A nanobody against an OmpH family protein: reading an interface one variant at a time

Target, an OmpH family outer membrane protein from Bacteroidota (possibly one domain of it): MQRTLATLTFCAAALFATAQSREIKVVDTDAMRVSATKHTELVHKTVTLDADQRAKVQEVYMNYERQLDGLNQRFEIGGLSKEEREAEMAPQWASLERMVDEQLATILNPEQLGKWQEARR
Starting binder, a 123-residue nanobody: QVQLVESGGGLVQAGGSLRLSCAASGRTFSVYNMGWFRQAPGKERESVAAINLIKDSTHYADSVKGRFTISRDNSKNTVYLQMNSLKPEDTAVYYCAASKSLGYFGAGGYDYWGQGTQVTVSS

Modelled complex:
């Protein structure tokens, strides 16, 4: 639980939620773990991770799920139309995706990163 | 590139059912989400249903919850929209869309679009 709150501190979207941070709590769920595992398996299938890399990639996607949950909670609180909420939140979702890409680039070696980027092309 | 081909549209009486299909081909490995959108004459395109292909989680517009079901068939790269209890208000062109993005579900987050299939519900 406290690790989850620290994770949100590094996301620009999470910082915008600070006015309501006491009301937004992100708790790790089994659904998040299943999602992170499935994403990690997709990376592993693509580039063949060693055990250390696998643990690190798993944590990348767990952090993604925590931050996504925090953003979705904020989205539900907004009083704007659906289209206006989506337009406001779209850059924040894109920022989370970039964060995942950047974190994977620190874990994968250049050959693995090239394979991953080609598969995602 | 990903190509999307819709089928299954047509004319149906109110209260009836239709099943739309969307076949995806090309670089489908890169697609994280697929969804259905619709646009009625004079209205903005709106999201109807979406499915995340990693989690199998689904989302629905409030106006279709309980009546429409999105599902998929991995072996055929095909997504379906089962539409039950159809109303005249469901009349629209229905579009299949696919996204390479992890979590953006608005129309702006979809990278590939089908040609659309007409659904007409008569009263």
């Amino acid at each position: 639980m406290q690790r989850t709150l620290a994770t949100l501190t590094f996301c620009a979207a999470a910082l915008f939620a600070t006015a309501q941070s006491r009301e937004i709590k992100v708790v790790d769920t089994d659904a998040m773990r299943v999602s992170a595992t499935k994403h990690t398996e997709l990376v592993h299938k693509t580039v063949t991770l060693d055990a250390d890399q696998r643990a690190k990639v798993q944590e990348v996607y767990m952090n993604y799920e925590r931050q996504l949950d925090g953003l979705n909670q904020r989205f539900e609180i907004g009083g704007l139309s659906k289209e206006e909420r989506e337009a406001e939140m779209a850059p924040q979702w894109a920022s989370l995706e970039r964060m995942v890409d950047e974190q994977l680039a620190t874990i994968l070696n250049p050959e693995q990163l090239g394979k991953w980027q080609e598969a995602r092309r | 590139q990903v190509q999307l081909v819709e089928s299954g549209g047509g004319l149906v009486q109110a209260g009836g059912s239709l099943r739309l299909s969307c076949a995806a081909s090309g670089r489908t490995f890169s697609v994280y989400n697929m969804g259905w959108f619709r646009q009625a004459p004079g209205k903005e395109r709106e999201s109807v249903a979406a499915i995340n292909l990693i989690k199998d989680s689904t989302h629905y517009a409030d106006s279709v919850k309980g009546r429409f079901t999105i599902s998929r068939d991995n072996s055929k790269n095909t997504v379906y929209l089962q539409m039950n209890s159809l109303k005249p208000e469901d009349t629209a062109v229905y579009y299949c869309a696919a996204s390479k993005s992890l979590g953006y579900f608005g129309a702006g987050g979809y990278d590939y679009w089908g040609q659309g299939t007409q659904v007409t519900v008569s009263s």

Numbering is sequential along each chain. Every structure here is a computer model, and every effect reported rests on how a structure prediction model rated the interface, not on a laboratory measurement.

The site lies mostly on target helices and ends at the chain's last residues, Arg120 and Arg121. It mixes nonpolar and aromatic surface (Leu42, Tyr64, Trp93, Val100, Ala119) with acids (Glu65, Glu86, Glu97) and bases (Lys38, Arg120). In the starting model, the binder's CDR1 covered Leu42 and Ala119, CDR2 lay near Ser35, Lys38 and Glu65, and CDR3 reached Tyr64, Trp93 and Glu97. Each variant below was built on the best design so far.

1. The first variant, Leu102Phe/Tyr104Leu/Gly106Arg, changed three CDR3 positions. It was predicted to be very harmful, so the starting design stayed the best. Leu102 had sat against target Tyr64, Glu97 and Val100; Phe102 kept these and added His39. Leu104 still touched Trp93, and Arg106 gained a salt bridge with Glu86. The contacts do not explain the drop: more of them did not mean a better rating.

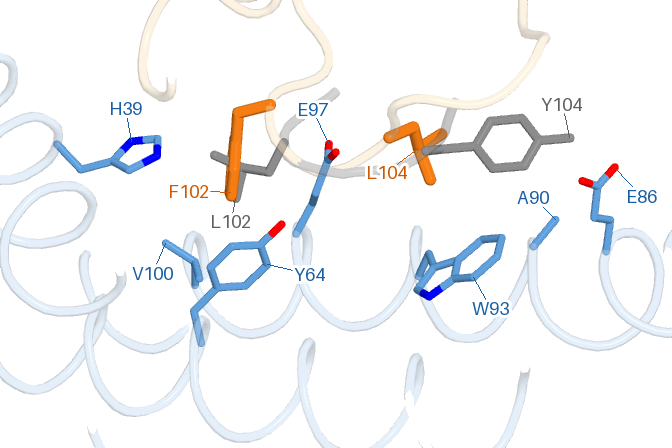
Close-up of Leu102Phe and Tyr104Leu, old side chains gray and new ones orange, with target Tyr64, Trp93 and Glu97 in blue. Dashes in these pictures mark polar contacts in a single prediction; only those that persist from model to model count as bonds in the text.

2. Next came Ser30Leu in CDR1 with Leu102Ser/Tyr104His in CDR3. By the model this variant was much less likely to bind than the starting design, which was kept. Leu102 had filled the Tyr64 and Val100 surface and Tyr104 had covered Trp93, but the new complex could not be placed with confidence. Small, polar Ser102 probably gave up nonpolar contact, though the three mutations cannot be separated.

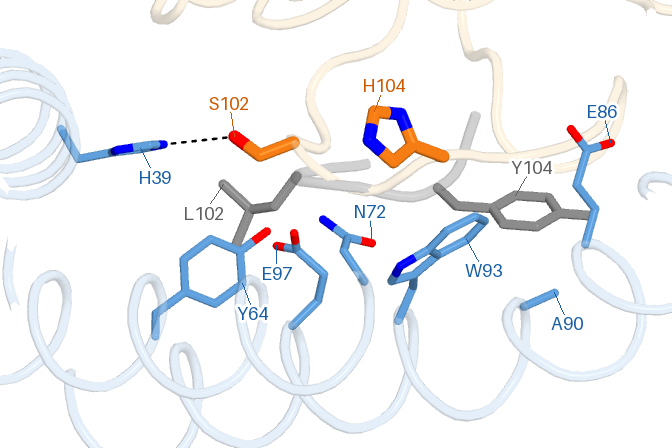
Close-up of Leu102Ser and Tyr104His with target Tyr64, Trp93 and Glu97.

3. Phe29Asp/Ser30Leu in CDR1 were joined by Lys55Arg in CDR2. The model predicted this variant to be helpful, and it became the best design so far. Phe29 had touched target Leu42 and Ala119; Asp29 instead formed a salt bridge with Lys45. Leu30 now covered Leu42, Trp116 and Ala119, where Ser30 had met only Arg120. Arg55 kept the salt bridge with Glu65. A nonpolar residue 30 plausibly suits that greasy patch, but the gain belongs to the trio.

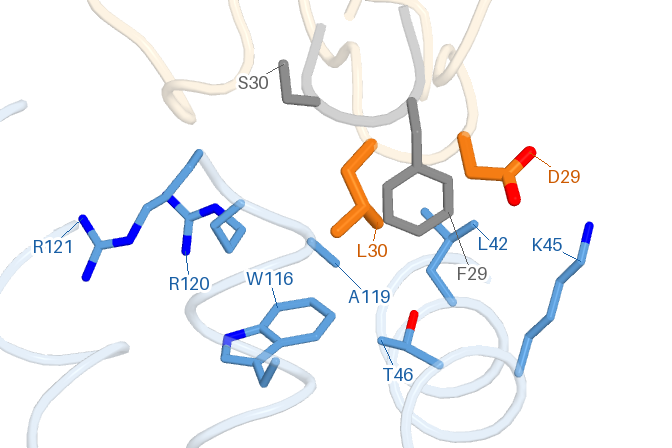
Close-up of Ser30Leu and Phe29Asp with target Leu42, Lys45, Trp116 and Ala119.

4. Tyr32Glu in CDR1 was combined with Tyr104Glu/Tyr112Leu in CDR3. It was predicted to be harmful, and the best design so far was unchanged. Glu32 still met target His39, now with a hydrogen bond. Glu104 left Ala90 and Trp93 for Leu68, and Leu112 lost the side-chain hydrogen bond Tyr112 had made to the backbone of Arg121. A charged residue 104 probably suits this nonpolar surface poorly.

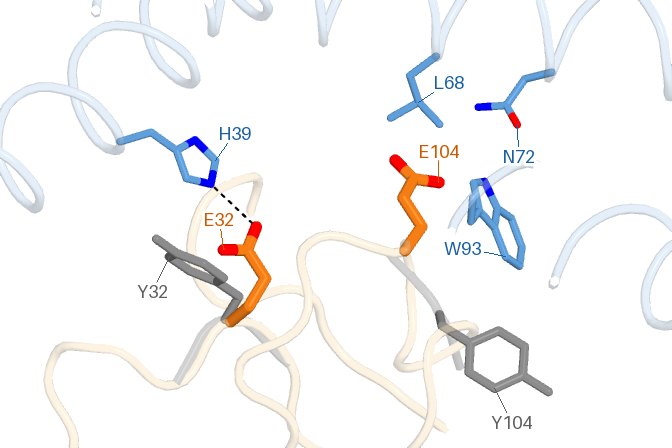
Close-up of Tyr104Glu and Tyr32Glu, the old binder laid onto the new pose, with target His39, Leu68 and Trp93.

5. The next variant was Asp29Trp/Lys100Asp/Tyr112Gln, one change in CDR1 and two in CDR3. It was far less likely to bind, by the model, and was not carried forward. The side chain of Lys100 had hydrogen-bonded to the backbone of target Ala119 and Arg121, and that of Tyr112 to the backbone of Arg121. No trustworthy pose replaced these. Losing both anchors at the chain end may be the reason.

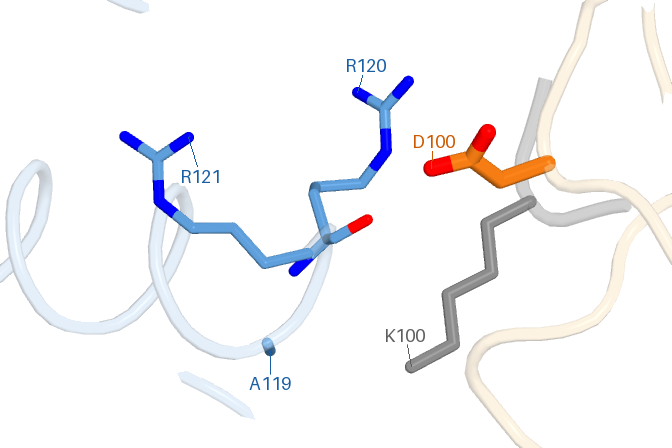
Close-up of Lys100Asp, the variant laid onto the earlier design's pose, with target Ala119, Arg120 and Arg121.

6. Asp29Ile in CDR1 accompanied Ser101Asp/Leu102Asn in CDR3. The prediction was strongly harmful, and the previous best was retained. Asp29 had paired with target Lys45, Ser101 had made only marginal contact with Glu97, and Leu102 had covered Tyr64 and Val100. The model found no dependable arrangement for the new trio. Asp101 would bring a second negative charge towards Glu97, and Asn102 is polar; either could have hurt.

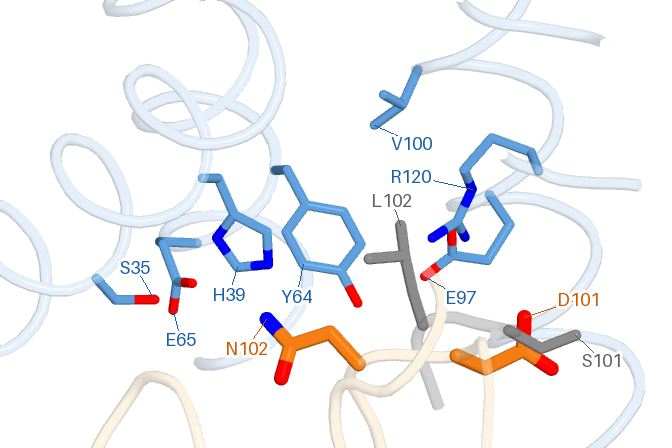
Close-up of Leu102Asn and Ser101Asp with target Tyr64, Glu97 and Val100.

7. Leu30Arg in CDR1, Ile54Val in CDR2 and Tyr104Phe in CDR3 were tried together. This variant was predicted to be very harmful, leaving the best design so far in place. Leu30 had covered target Leu42, Trp116 and Ala119, Ile54 had met Ser35, Lys38 and His39, and Tyr104 had met Ala90 and Trp93. The modelled pose became unreliable. Since Val and Phe are mild swaps, a positive Arg30 near Arg120 is the likeliest problem, though unproven.

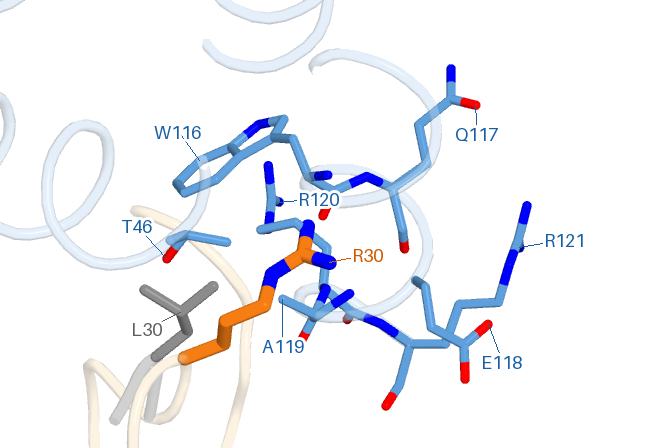
Close-up of Leu30Arg, the variant laid onto the earlier design's pose, with target Trp116, Ala119 and Arg120.

8. Lys100Trp/Gly103Asn/Phe105Tyr all fell in CDR3. By the model the variant was much less likely to bind, and it was dropped. Lys100 had held the backbone of target Ala119 and Arg121, Gly103 had only grazed Trp93, and Phe105 had sat against Trp93. None of the replacements could be located securely. Bulky, uncharged Trp100 is probably a poor substitute for a lysine that works through hydrogen bonds.

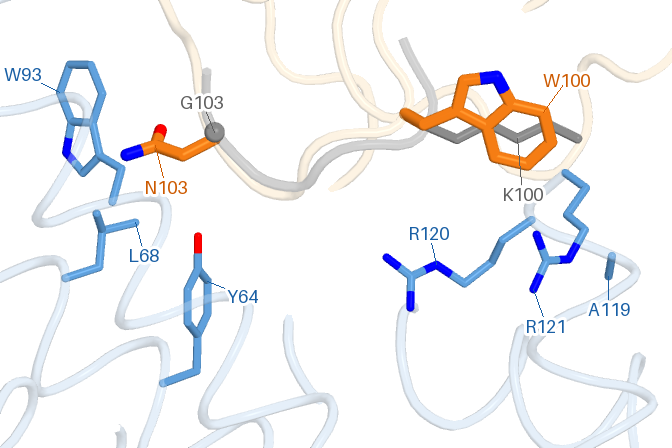
Close-up of Lys100Trp and Gly103Asn with target Trp93, Ala119 and Arg121.

9. Three more CDR3 mutations followed: Ser101Arg/Gly103Arg/Gly108Glu. This variant was predicted to be helpful and became the best design so far. Arg101 kept the same marginal contact with target Glu97, and residue 108 had no lasting contact before or after. Arg103 was the visible change, lying against Leu68 and Trp93 where glycine had no side chain to offer. That added surface may account for the gain.

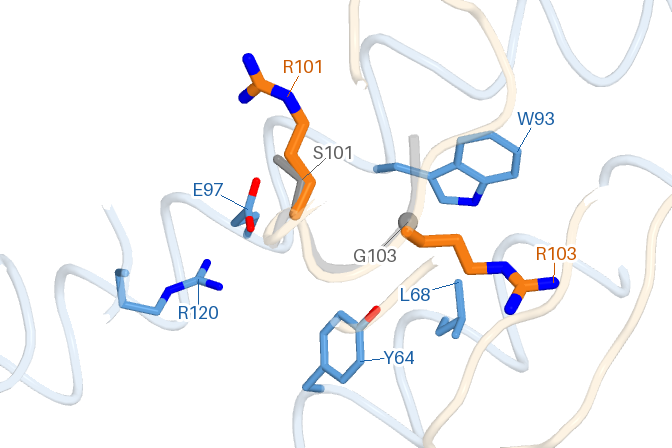
Close-up of Gly103Arg and Ser101Arg with target Leu68, Trp93 and Glu97.

10. Leu30Arg returned in CDR1, now with Lys100Arg/Tyr104Val in CDR3. The variant was predicted to be far worse than the best design so far, which was kept. Arg100 preserved the hydrogen bonds to the backbone at the target's chain end. Arg30 lost Leu42 and sat close to the like-charged Arg120, Val104 lost Ala90, and the whole pose shifted. Charge repulsion at residue 30 is a reasonable suspect.

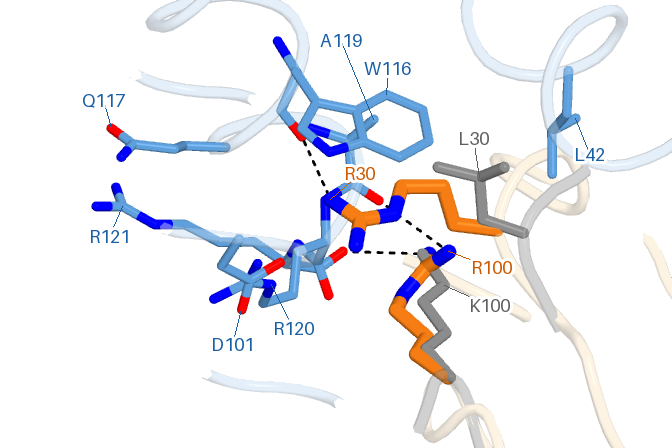
Close-up of Leu30Arg and Lys100Arg with target Leu42, Trp116 and Arg120.

11. Lys100Trp/Leu102Trp/Tyr104Ile again altered only CDR3. The model rated it very harmful, so it was set aside. Lys100 had bonded to the backbone of target Ala119 and Arg121, Leu102 had covered Tyr64, Glu97 and Val100, and Tyr104 had touched Ala90. No confident placement survived. Two large tryptophans may simply be too bulky for the spaces held by lysine and leucine.

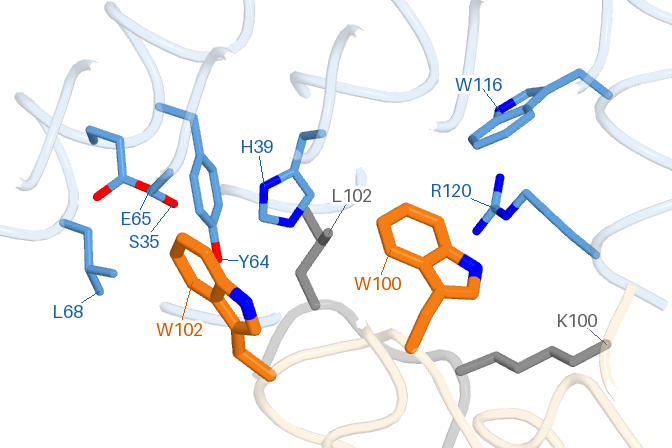
Close-up of Leu102Trp and Lys100Trp with target His39, Tyr64 and Arg120.

12. Tyr32Leu in CDR1 was paired with Tyr104Pro/Phe105Tyr in CDR3. This variant was more likely to bind, by the model, and became the best design so far. Leu32 kept target His39 but lost Leu42, and Pro104 gave up Ala90. Tyr105 extended its reach from Glu86 and Trp93 to Ala87 and Ala90 as well. The salt bridge from Asp29 to Lys45 vanished, so it was evidently not essential. Broader aromatic contact by Tyr105 may have outweighed the losses.

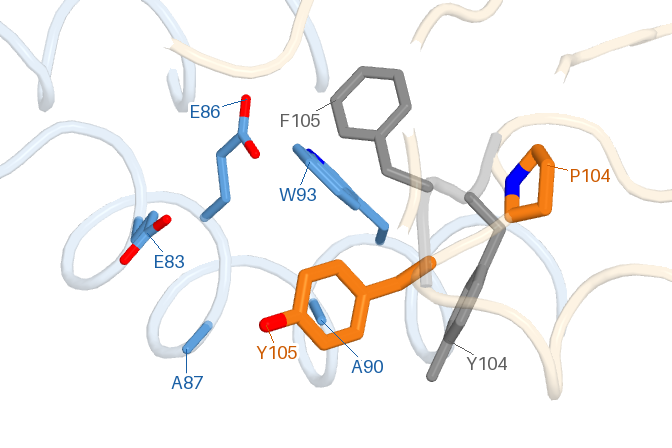
Close-up of Phe105Tyr and Tyr104Pro with target Glu86, Ala87, Ala90 and Trp93.

13. Ile54Pro in CDR2 came with Arg103Pro/Tyr105Val in CDR3. It was predicted to be harmful, and the best design so far stood. Pro54 still touched target Ser35, Lys38 and His39 but lost its backbone hydrogen bond to Lys38, as expected of a residue with no backbone N-H. Pro103 kept Trp93, while Val105 kept only Trp93 of Tyr105's four partners.

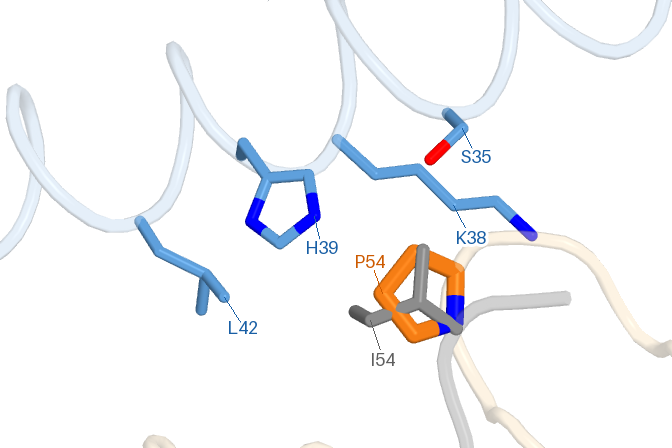
Close-up of Ile54Pro with target Ser35, Lys38 and His39.

14. Leu32Ile in CDR1 was joined by Leu102Glu/Tyr112Gly in CDR3. This variant was much less likely to bind, by the model, and was not adopted. Glu102 gained a hydrogen bond to target His39 but lost Val100, and Gly112 lost the bond to the backbone of Arg121. An acid beside Glu97 is probably unfavorable, and glycine has no side chain with which to hold the chain end.

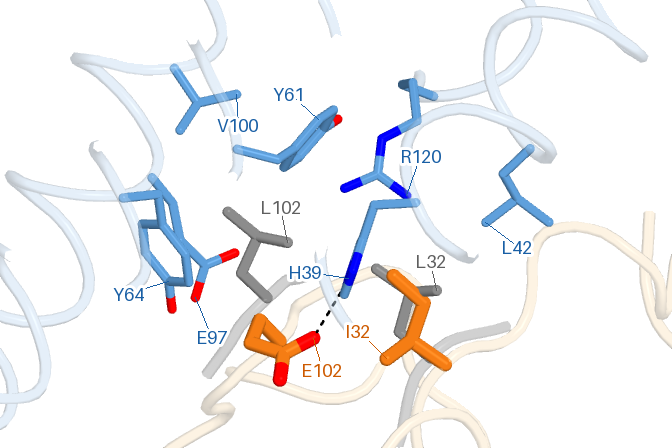
Close-up of Leu102Glu and Leu32Ile with target His39, Tyr64, Glu97 and Val100.

15. Leu32Tyr in CDR1, Arg55Lys in CDR2 and Arg101Ser in CDR3 each restored a starting residue. Together they were predicted to be harmless, with no clear change, so the best design so far was kept. Tyr32 still met target His39, Lys55 kept Ser35 and the salt bridge with Glu65, and Ser101 still grazed Glu97. Lysine and arginine carry the same charge, which fits the unchanged result.

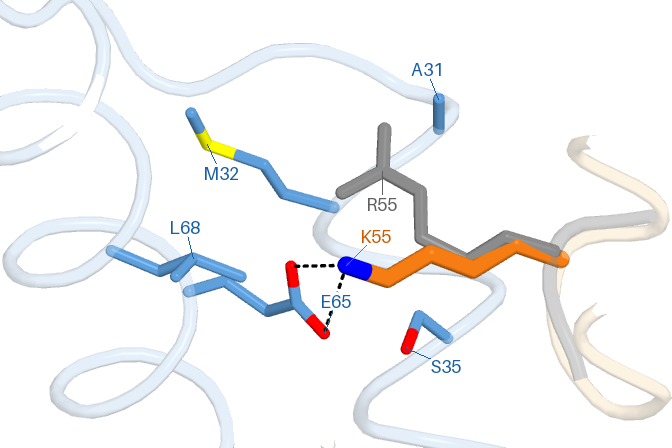
Close-up of Arg55Lys with target Ser35 and Glu65.

The overall best was therefore the variant from paragraph 12, predicted to be far better than the starting design: QVQLVESGGGLVQAGGSLRLSCAASGRTDLVLNMGWFRQAPGKERESVAAINLIRDSTHYADSVKGRFTISRDNSKNTVYLQMNSLKPEDTAVYYCAASKRLRPYGAEGYDYWGQGTQVTVSS

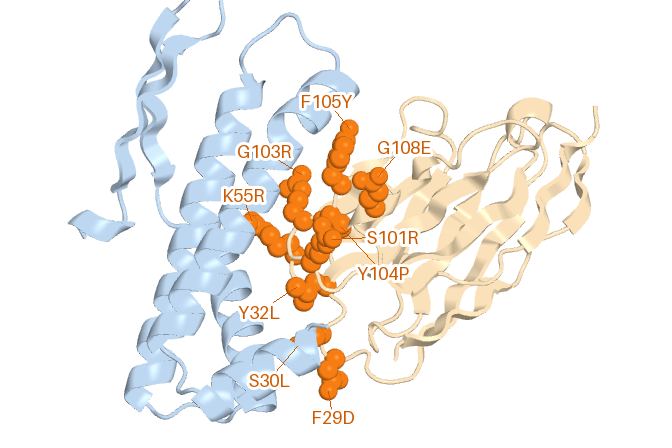
The whole final complex, target pale blue and binder pale orange, with side chains that differ from the start as orange spheres.

What does this target want from a binder? The predictions favor a nonpolar residue 30, such as leucine, over Leu42, Trp116 and Ala119; arginine there failed in both variants that carried it. They favor Leu102 against Tyr64 and Val100, since every variant that replaced it, whether with a larger, polar or acidic residue, fared much worse, though always alongside other mutations. Lys100 and Tyr112 appear to hold the target's chain end through side-chain hydrogen bonds, and no variant that changed either did better. Position 55 wants a positive charge facing Glu65, and arginine or lysine seems to serve. Around Trp93, a broad aromatic residue 105 and Arg103 look favorable, but their gains came in company. Position 32 tolerates leucine or tyrosine. What to avoid is positive charge beside Arg120 at position 30, acid near Glu97, and trust in contact number alone.